The target was the toxin YoeB from Pseudomonadota: MMLTWASQAWQDYLYWQSRDKKTLKRINTLIKDIQRQPFQGLGDPEPLRHQWSGYWSRRIDREHRLVYKVTDNAVVIVQCRYHY

The starting nanobody, numbered sequentially along its chain, was: QVQLQESGGGLVQAGGSLRLSCTTSGFTSSNDIISWFRQAPGEEREFVGAILLEFDDRDYADSVEGRFTISRDNAKNTFYLQMNSLKTEDTAVYYCARNENFLLAADDRKKYAVWGQGTQVTVSS

The predicted pose of the binder on its target:
Amino acid sequence: MMLTWASQAWQDYLYWQSRDKKTLKRINTLIKDIQRQPFQGLGDPEPLRHQWSGYWSRRIDREHRLVYKVTDNAVVIVQCRYHY
Amino acid sequence: QVQLQESGGGLVQAGGSLRLSCTTSGFTSSNDIISWFRQAPGEEREFVGAILLEFDDRDYADSVEGRFTISRDNAKNTFYLQMNSLKTEDTAVYYCARNENFLLAADDRKKYAVWGQGTQVTVSS
């Protein structure tokens, strides 16, 4: 299963890379778990509300969520900073 | 600085159709969410639908699903709300809004900093 990055997610990832290596390590752990099991596991995986088809979230910490989209052949990292 | 301008509102009979436009000025980014909200007299603004520009994905409130469709014309920097099978309860001022950041909060009015001025839609029975 391919791993792909939306523009916002890549900017979020670079933000963490330059600012907070612990948070980056948590994100890396979550991405590895998503690739192994996209709909269950670490970080309280939840589908997004309002029928955003194939979009899920996992908890990075109290403030931040990892949002990803699951397609037939890829996991797309959509966002990995901020919470709604 | 992004600005939004709605147009296309008017009076229409129940069962009819109407297409609203939201024209943007300034730069939109691929991670933007463009949303439509509406406000009936005496009520708070409620979510109608949204488009996530990067993936061209759309979501709609349950009350309008199957009847309303969001589309866009990138060449004109314009987003459309096609409203079909209109009902009297669809009467409201319709607003477009822009959120650059949050798929998770696309339906949360408080997450939108940029709004249009609104266009009135009136559906008569």
């Amino acid at each position: 299963m391919m791993l792909t990055w939306a523009s916002q997610a890549w900017q979020d990832y670079l933000y963490w890379q330059s600012r907070d290596k612990k948070t980056l390590k948590r994100i890396n752990t979550l991405i590895k778990d998503i690739q192994r099991q996209p709909f269950q596991g670490l970080g309280d995986p939840e589908p997004l509300r309002h029928q955003w088809s194939g979009y899920w979230s996992r908890r990075i910490d109290r403030e931040h969520r990892l949002v990803y989209k699951v397609t037939d052949n890829a996991v797309v990292i959509v966002q990995c900073r901020y919470h709604y | 600085q992004v600005q939004l301008q709605e147009s296309g509102g008017g009076l229409v009979q129940a069962g009819g159709s109407l297409r609203l436009s939201c024209t943007t000025s300034g730069f939109t980014s691929s991670n933007d969410i463009i949303s439509w909200f509406r406000q009936a007299p005496g009520e708070e603004r409620e979510f109608v639908g949204a488009i996530l520009l990067e993936f061209d994905d759309r979501d709609y409130a349950d009350s309008v699903e199957g009847r309303f469709t969001i589309s866009r014309d990138n060449a004109k920097n314009t987003f459309y709300l096609q409203m079909n099978s209109l009902k009297t309860e669809d009467t409201a001022v319709y607003y477009c809004a822009r959120n650059e950041n949050f798929l998770l909060a696309a339906d949360d009015r408080k997450k939108y900093a940029v709004w249009g001025q609104g266009t009135q839609v009136t559906v008569s029975s």

All structures and outcomes here came from computed predictions of the interface, and no affinity was measured.

The first design was Leu103Thr + Ala106Ser, in CDR3, where Leu103 lay against YoeB's Val67 and Ala106 against its Trp52. It scored below the starting nanobody, which remained the parent sequence, and could not be placed reliably on the target. Both edits put a hydroxyl at a nonpolar contact, which may have been the cost.

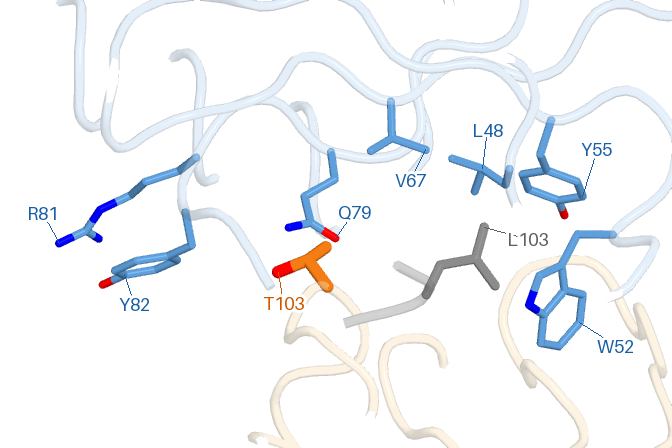
Leu103Thr overlaid on the earlier pose, with the old side chain gray, the new one orange and target residues, including Trp52 and Val67, blue. Only one of the repeated predictions is pictured each time, with dashes for its possible hydrogen bonds; some don't hold up in repeat predictions, and the text doesn't count them.

Glu100Asp + Leu103Thr shortened an acid that grazed target Gln8 and again replaced the leucine on target Val67. This design was predicted to bind worse, and its pose was uncertain. The loss of leucine's hydrophobic bulk was a possible cause, though it was not tested alone.

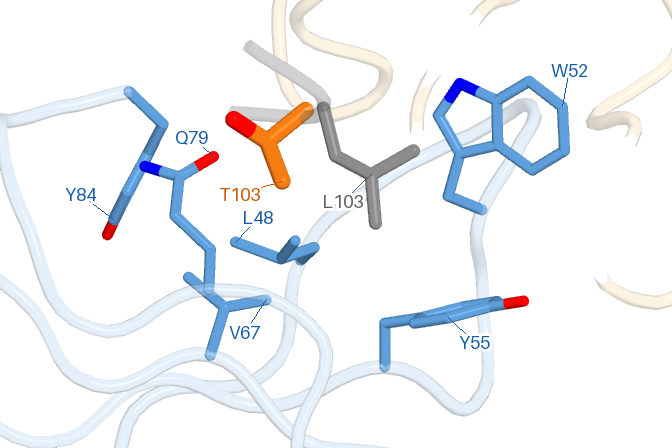
Leu103Thr with target Leu48, Trp52, Val67 and Tyr84.

Asn101Arg + Leu103Thr paired the same threonine with an edit at Asn101, which lightly touched YoeB's Gln8, Gln79 and Tyr82. The design scored above the parent sequence and replaced it. In a shifted pose, Arg101 rested on target Gln8, while Thr103 had no stable partner. Binder Glu54 gained a hydrogen bond to target Ser7, and binder Leu104 gained packing and a backbone hydrogen bond with target Trp52. The binder's Asn31 and Ala106 lost their packing. Arginine's reach may have favored this arrangement, but its effect was not isolated.

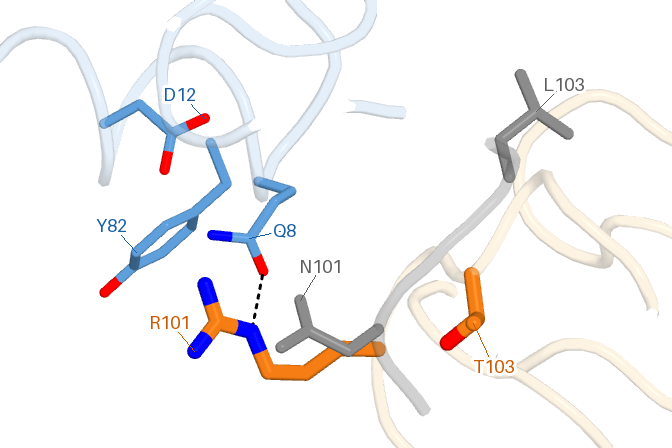
Asn101Arg + Leu103Thr near target Gln8, Asp12 and Tyr82, with the old binder overlaid on the new pose.

Leu52Ser + Glu100Arg changed a CDR2 leucine seated against target Trp52 and Tyr55, along with a glutamate that now had no consistent contact. Predicted binding was far worse, and no dependable pose emerged. Serine was probably too small and polar to cover those aromatic rings.

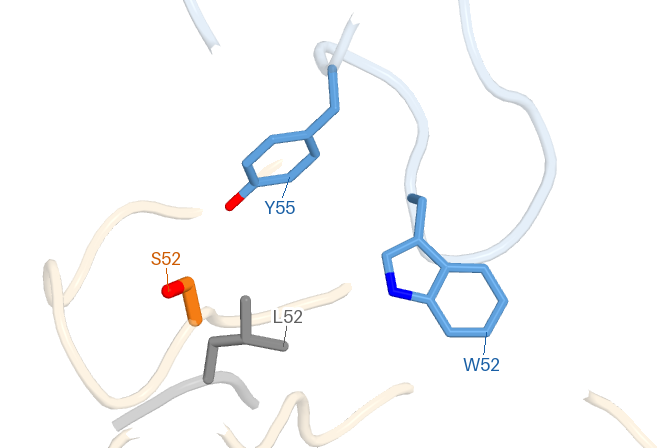
Leu52Ser beside target Trp52 and Tyr55.

In Leu52Tyr + Arg109Lys, the same leucine became aromatic, and an arginine that brushed target Trp52 became lysine. The design scored far below the parent sequence, with its placement unresolved. A rigid ring may not have fitted the space that leucine filled, although the lysine could also have contributed.

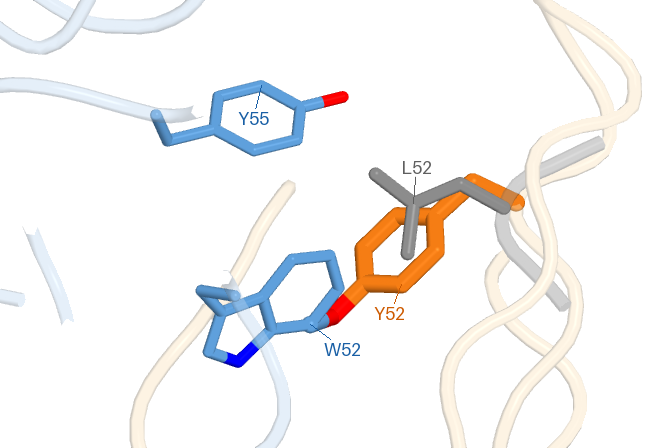
Leu52Tyr with target Trp52 and Tyr55.

Ala50Arg + Asp57Gln altered CDR2 residues that both touched YoeB's Trp52. Asp57 also formed a hydrogen bond with its Tyr55 and a salt bridge with its Lys69. The pair was predicted to bind far worse and gave no reliable structure. Glutamine lacked the charge for that salt bridge, and arginine may have crowded the tryptophan.

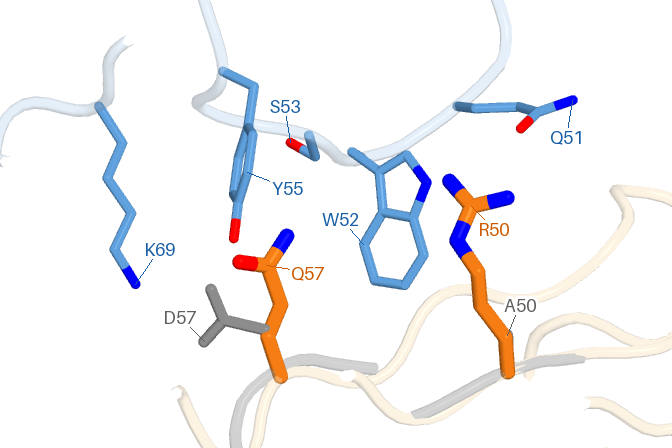
Ala50Arg + Asp57Gln overlaid on the earlier pose, near target Trp52, Tyr55 and Lys69.

Next came Asp59Leu + Phe102Tyr + Arg109Lys. Asp59 lay against target Gln51 and Trp52 and hydrogen-bonded to the latter's backbone, Phe102 contacted target Ala6, Gln8 and Val78, and Arg109 skimmed target Trp52. The design scored far below the parent sequence and had no trustworthy pose. Leucine's inability to keep the side-chain hydrogen bond was one plausible reason, and an awkwardly buried tyrosine hydroxyl another.

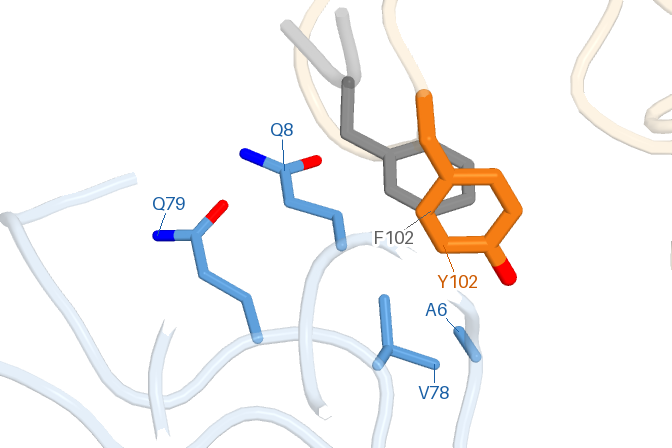
Phe102Tyr among target Ala6, Gln8, Val78 and Gln79.

Arg58Met + Arg101Phe removed an arginine at the edge of target Trp52 and the one resting on target Gln8. Modelled binding was much worse, and the pose was indeterminate. Phenylalanine may have been a poor match for the polar surface around that glutamine.

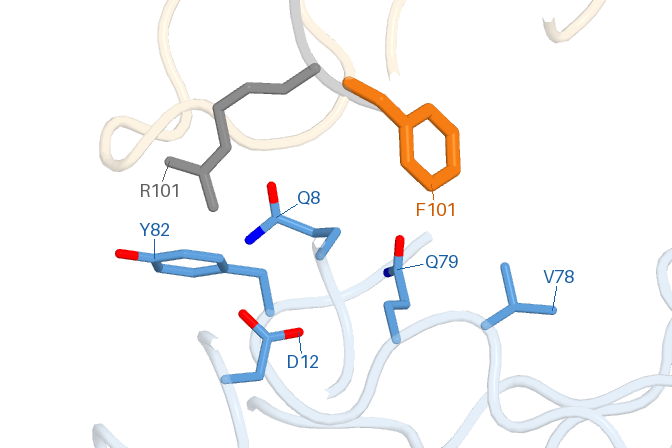
Arg101Phe overlaid on the earlier pose, with target Gln8, Asp12, Gln79 and Tyr82.

Ile33Met + Asp59Val changed a CDR1 residue with no persistent contact and the aspartate bonded to the backbone of target Trp52. It scored far below the parent sequence, without a settled pose. Like leucine, valine at position 59 offered no side-chain hydrogen bond acceptor, which suggested that the site wanted a polar group.

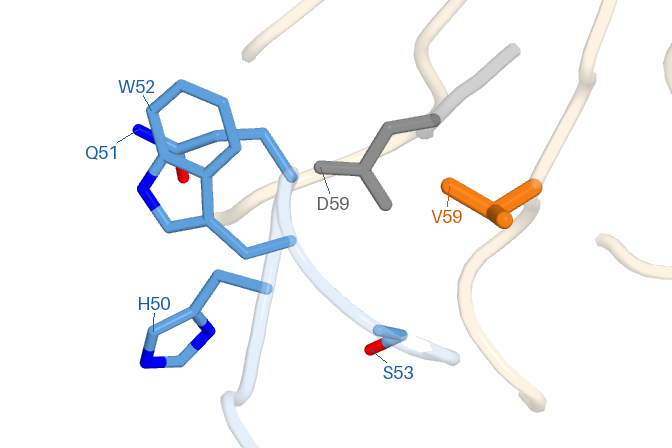
Asp59Val beside target His50, Gln51, Trp52 and Ser53.

Leu52Val + Arg109Lys trimmed the leucine on target Trp52 and Tyr55 and replaced the arginine bordering that tryptophan. The design was predicted to bind worse, and its contacts could not be assigned. The drop was smaller than in the serine and tyrosine designs, perhaps because valine kept leucine's aliphatic character while lacking its reach.

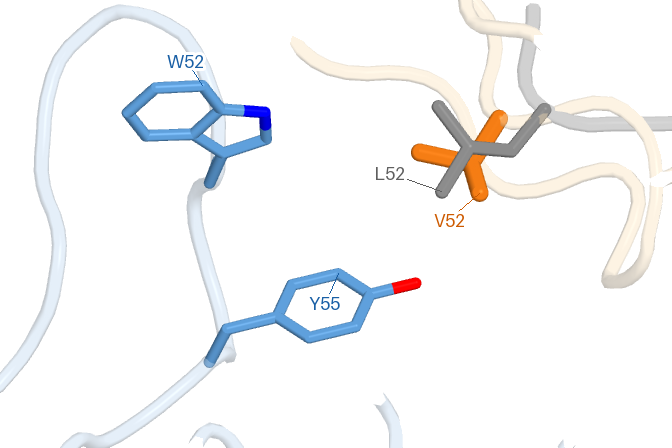
Leu52Val next to target Trp52 and Tyr55.

Glu54Asn + Arg101Asn replaced a glutamate that touched YoeB's Ala6 and hydrogen-bonded to the backbone and side chain of its Ser7, plus the arginine on its Gln8. The result scored far below the parent sequence, with no clear placement. Asparagine, shorter and uncharged, may have fallen short of these partners.

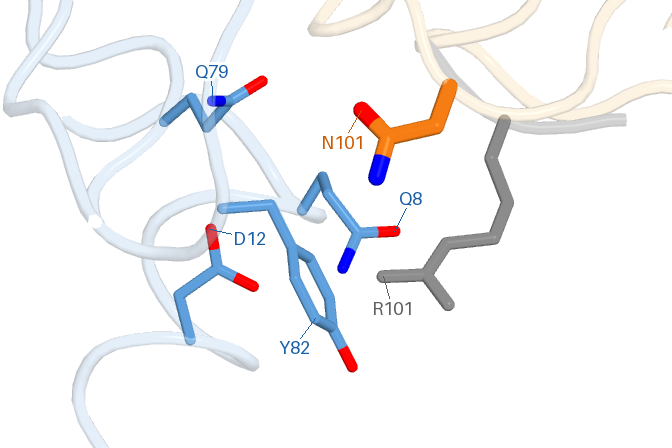
Arg101Asn with target Gln8, Asp12, Gln79 and Tyr82.

Ile33Phe + Leu52Phe + Ala106Ser edited an isoleucine with no stable partner, the leucine on target Trp52 and Tyr55, and an alanine whose backbone hydrogen-bonded to target Gln51. Binding was predicted to be far worse, and the pose was unreliable. As with tyrosine, a ring at position 52 may have been too bulky, though the other edits were not ruled out.

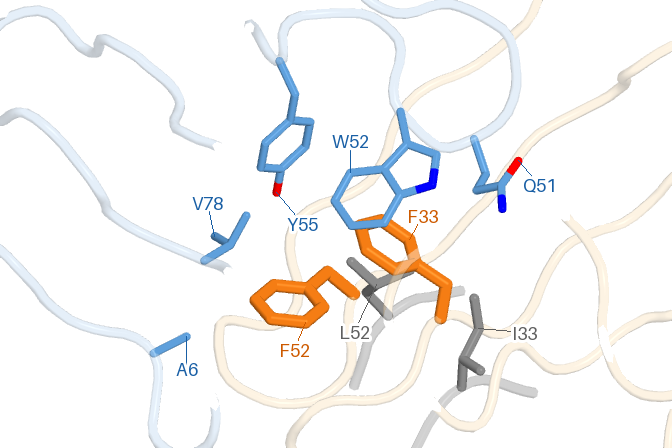
Leu52Phe + Ile33Phe near target Ala6, Trp52, Tyr55 and Val78.

Arg58Thr + Ala106Ser changed the arginine that grazed target Trp52 and the alanine bonded to target Gln51. This design scored above the parent sequence and was carried forward. Thr58 and Ser106 only brushed those same partners, and binder Phe102 lost its contact with target Ala6. The contacts did not explain the gain.

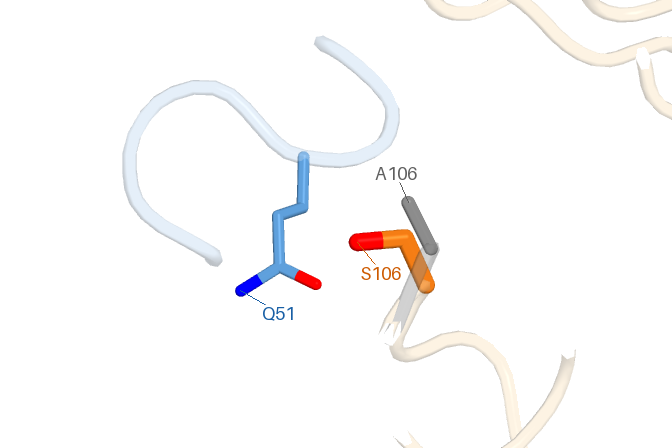
Ala106Ser beside target Gln51.

In Asn31Ser + Leu104Ile, the outgoing asparagine lightly touched target Ser7 and Gln8. The leucine lay on target Trp52 and Tyr55, with a backbone hydrogen bond to the tryptophan. The design scored below the parent sequence. Ser31 settled against target Gln8, Ile104 moved to target Leu48 and Tyr84, and binder Phe102 took over the vacated rings. Binder Glu54 lost a hydrogen bond to target Ser7 and binder Phe55 left target Lys69, losses that may have outweighed the new packing.

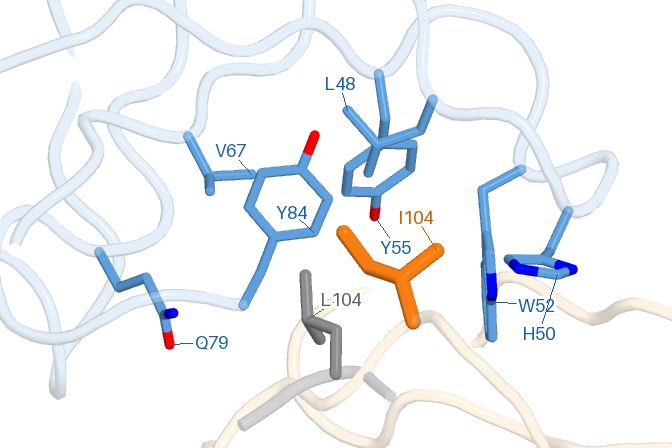
Leu104Ile among target Leu48, Trp52, Tyr55 and Tyr84.

Asn31Asp + Glu54Ser + Ser106Arg replaced the glutamate bonded to target Ser7, together with marginal contacts to target Ser7 and Gln8 (from Asn31) and target Gln51 (from Ser106). It was predicted to bind far worse and could not be positioned with confidence. Losing glutamate's hydrogen bonds was a likely factor, although either new charge could have mattered.

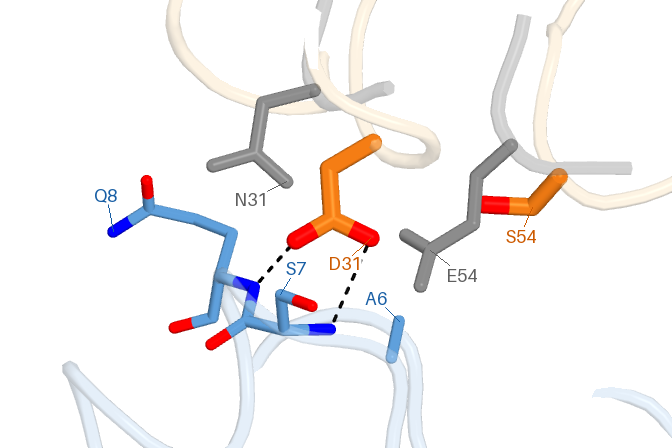
Asn31Asp + Glu54Ser with target Ala6, Ser7 and Gln8.

Asn31Ser + Leu104Ile + Ala105Asp repeated an earlier pair and added an edit at an alanine that skimmed target Gln51 and Tyr84. It scored above the parent sequence and took its place. Ile104 nestled against YoeB's Leu48, Val67 and Tyr84, and its backbone hydrogen-bonded to target Trp52 and the backbone of target Tyr84. Binder Ser30 gained a hydrogen bond to target Ser7, and binder Phe102 gained packing on target Trp52 and Tyr55, while binder Asp57 left that tryptophan. Since the pair alone had lost, Ala105Asp made the difference in this setting. Yet Asp105 only grazed target Gln51, so it perhaps acted indirectly through the shape of the loop.

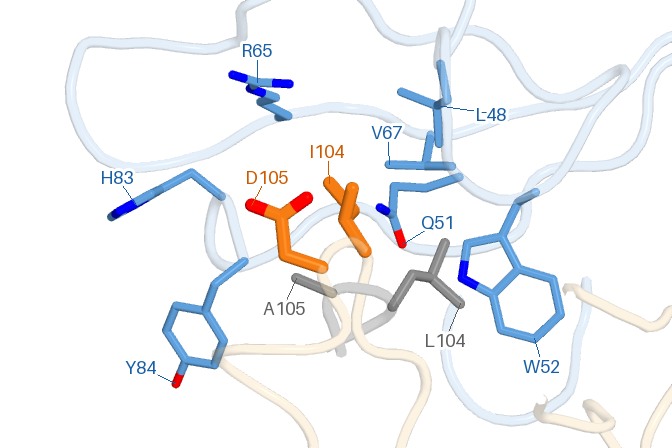
Leu104Ile + Ala105Asp with target Leu48, Gln51, Trp52, Val67 and Tyr84.

Phe55Leu + Thr103Phe changed a ring lying on target Ala6, Lys69 and Val76, and a threonine that touched target Tyr84 and bonded through its backbone to target Trp52. The design scored about level with the parent sequence, which was retained. Leu55 kept only the valine contact, Phe103 preserved threonine's interactions, and binder Glu54 gained packing on target Ser7. Either both edits were tolerated or their effects cancelled.

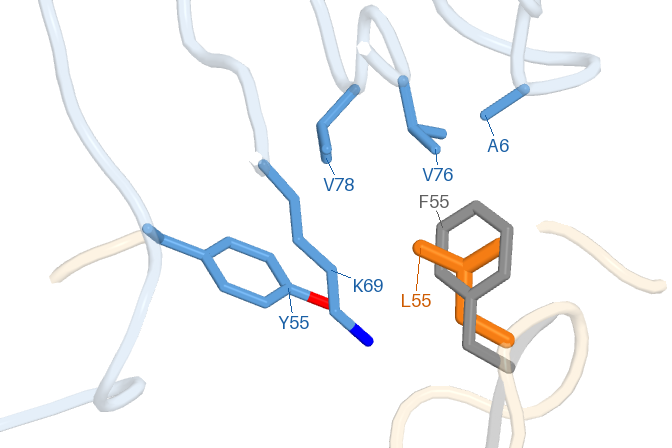
Phe55Leu near target Ala6, Lys69 and Val76.

Ser31Trp + Arg109Thr enlarged a serine at the fringe of target Ser7 and Gln8 and shortened an arginine that now lay against target Trp52. Predicted binding was far worse. Trp31 covered target Ala6, Gln8 and Val78, and packing appeared elsewhere, but Thr109 had no lasting contact. The binder's Ser30, Phe55 and Phe102 also lost their links to target Ser7, Lys69 and Gln79, respectively. The added bulk may have displaced interactions worth more than those it made.

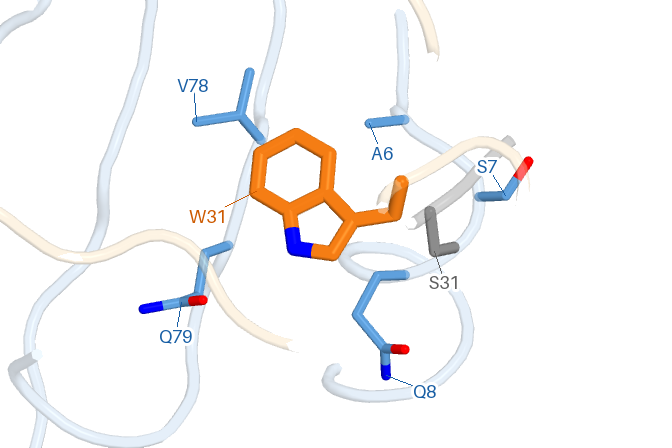
Ser31Trp with target Ala6, Ser7, Gln8 and Val78.

Glu100Arg + Asp108Met replaced an acid that brushed target Gln8 and another that rested on target Tyr84. The design scored above the parent sequence and was kept. Its new residues held the same contacts as the old ones, leaving the gain without a clear explanation. Methionine may have suited the tyrosine ring better than a carboxylate did, or the loop's altered charge may have helped.

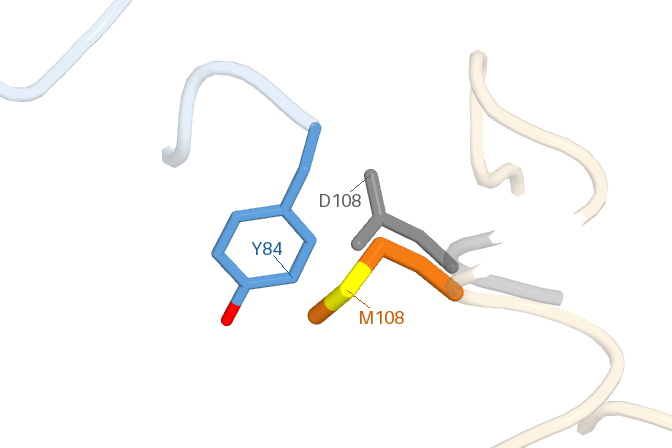
Asp108Met beside target Tyr84.

That design was the best overall, with a confidently predicted interface, and it scored far above the start. It carried Asn31Ser + Arg58Thr + Glu100Arg + Asn101Arg + Leu103Thr + Leu104Ile + Ala105Asp + Ala106Ser + Asp108Met: QVQLQESGGGLVQAGGSLRLSCTTSGFTSSSDIISWFRQAPGEEREFVGAILLEFDDTDYADSVEGRFTISRDNAKNTFYLQMNSLKTEDTAVYYCARNRRFTIDSDMRKKYAVWGQGTQVTVSS

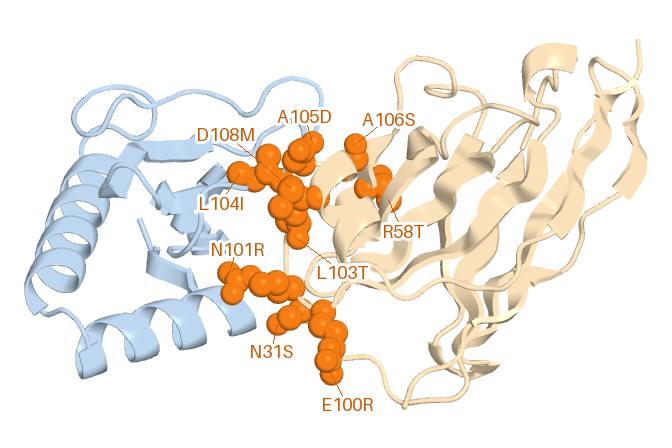
The final complex, with YoeB pale blue, the binder pale orange and side chains that differ from the start as orange spheres.

The predictions favored a binder with a closely fitted hydrophobic center. Its Ala50, Leu52 and Phe102 covered target Trp52, with the latter two also reaching target Tyr55. Its Ile104, favored when accompanied by Asp105, met target Leu48, Val67 and Tyr84, and its Met108 also lay on that tyrosine. Around this center they favored charged side chains: binder Glu54 for target Ser7, Asp57 for target Tyr55 and Lys69, Asp59 for the backbone of target Trp52, and Arg101 for target Asp12 and Gln79. Because edits came in groups, the warnings about single positions remained inferences. The predictions argued against shrinking binder Leu52 or making it aromatic, adding bulk at binder positions 31 or 50, and exchanging those charged anchors for neutral side chains.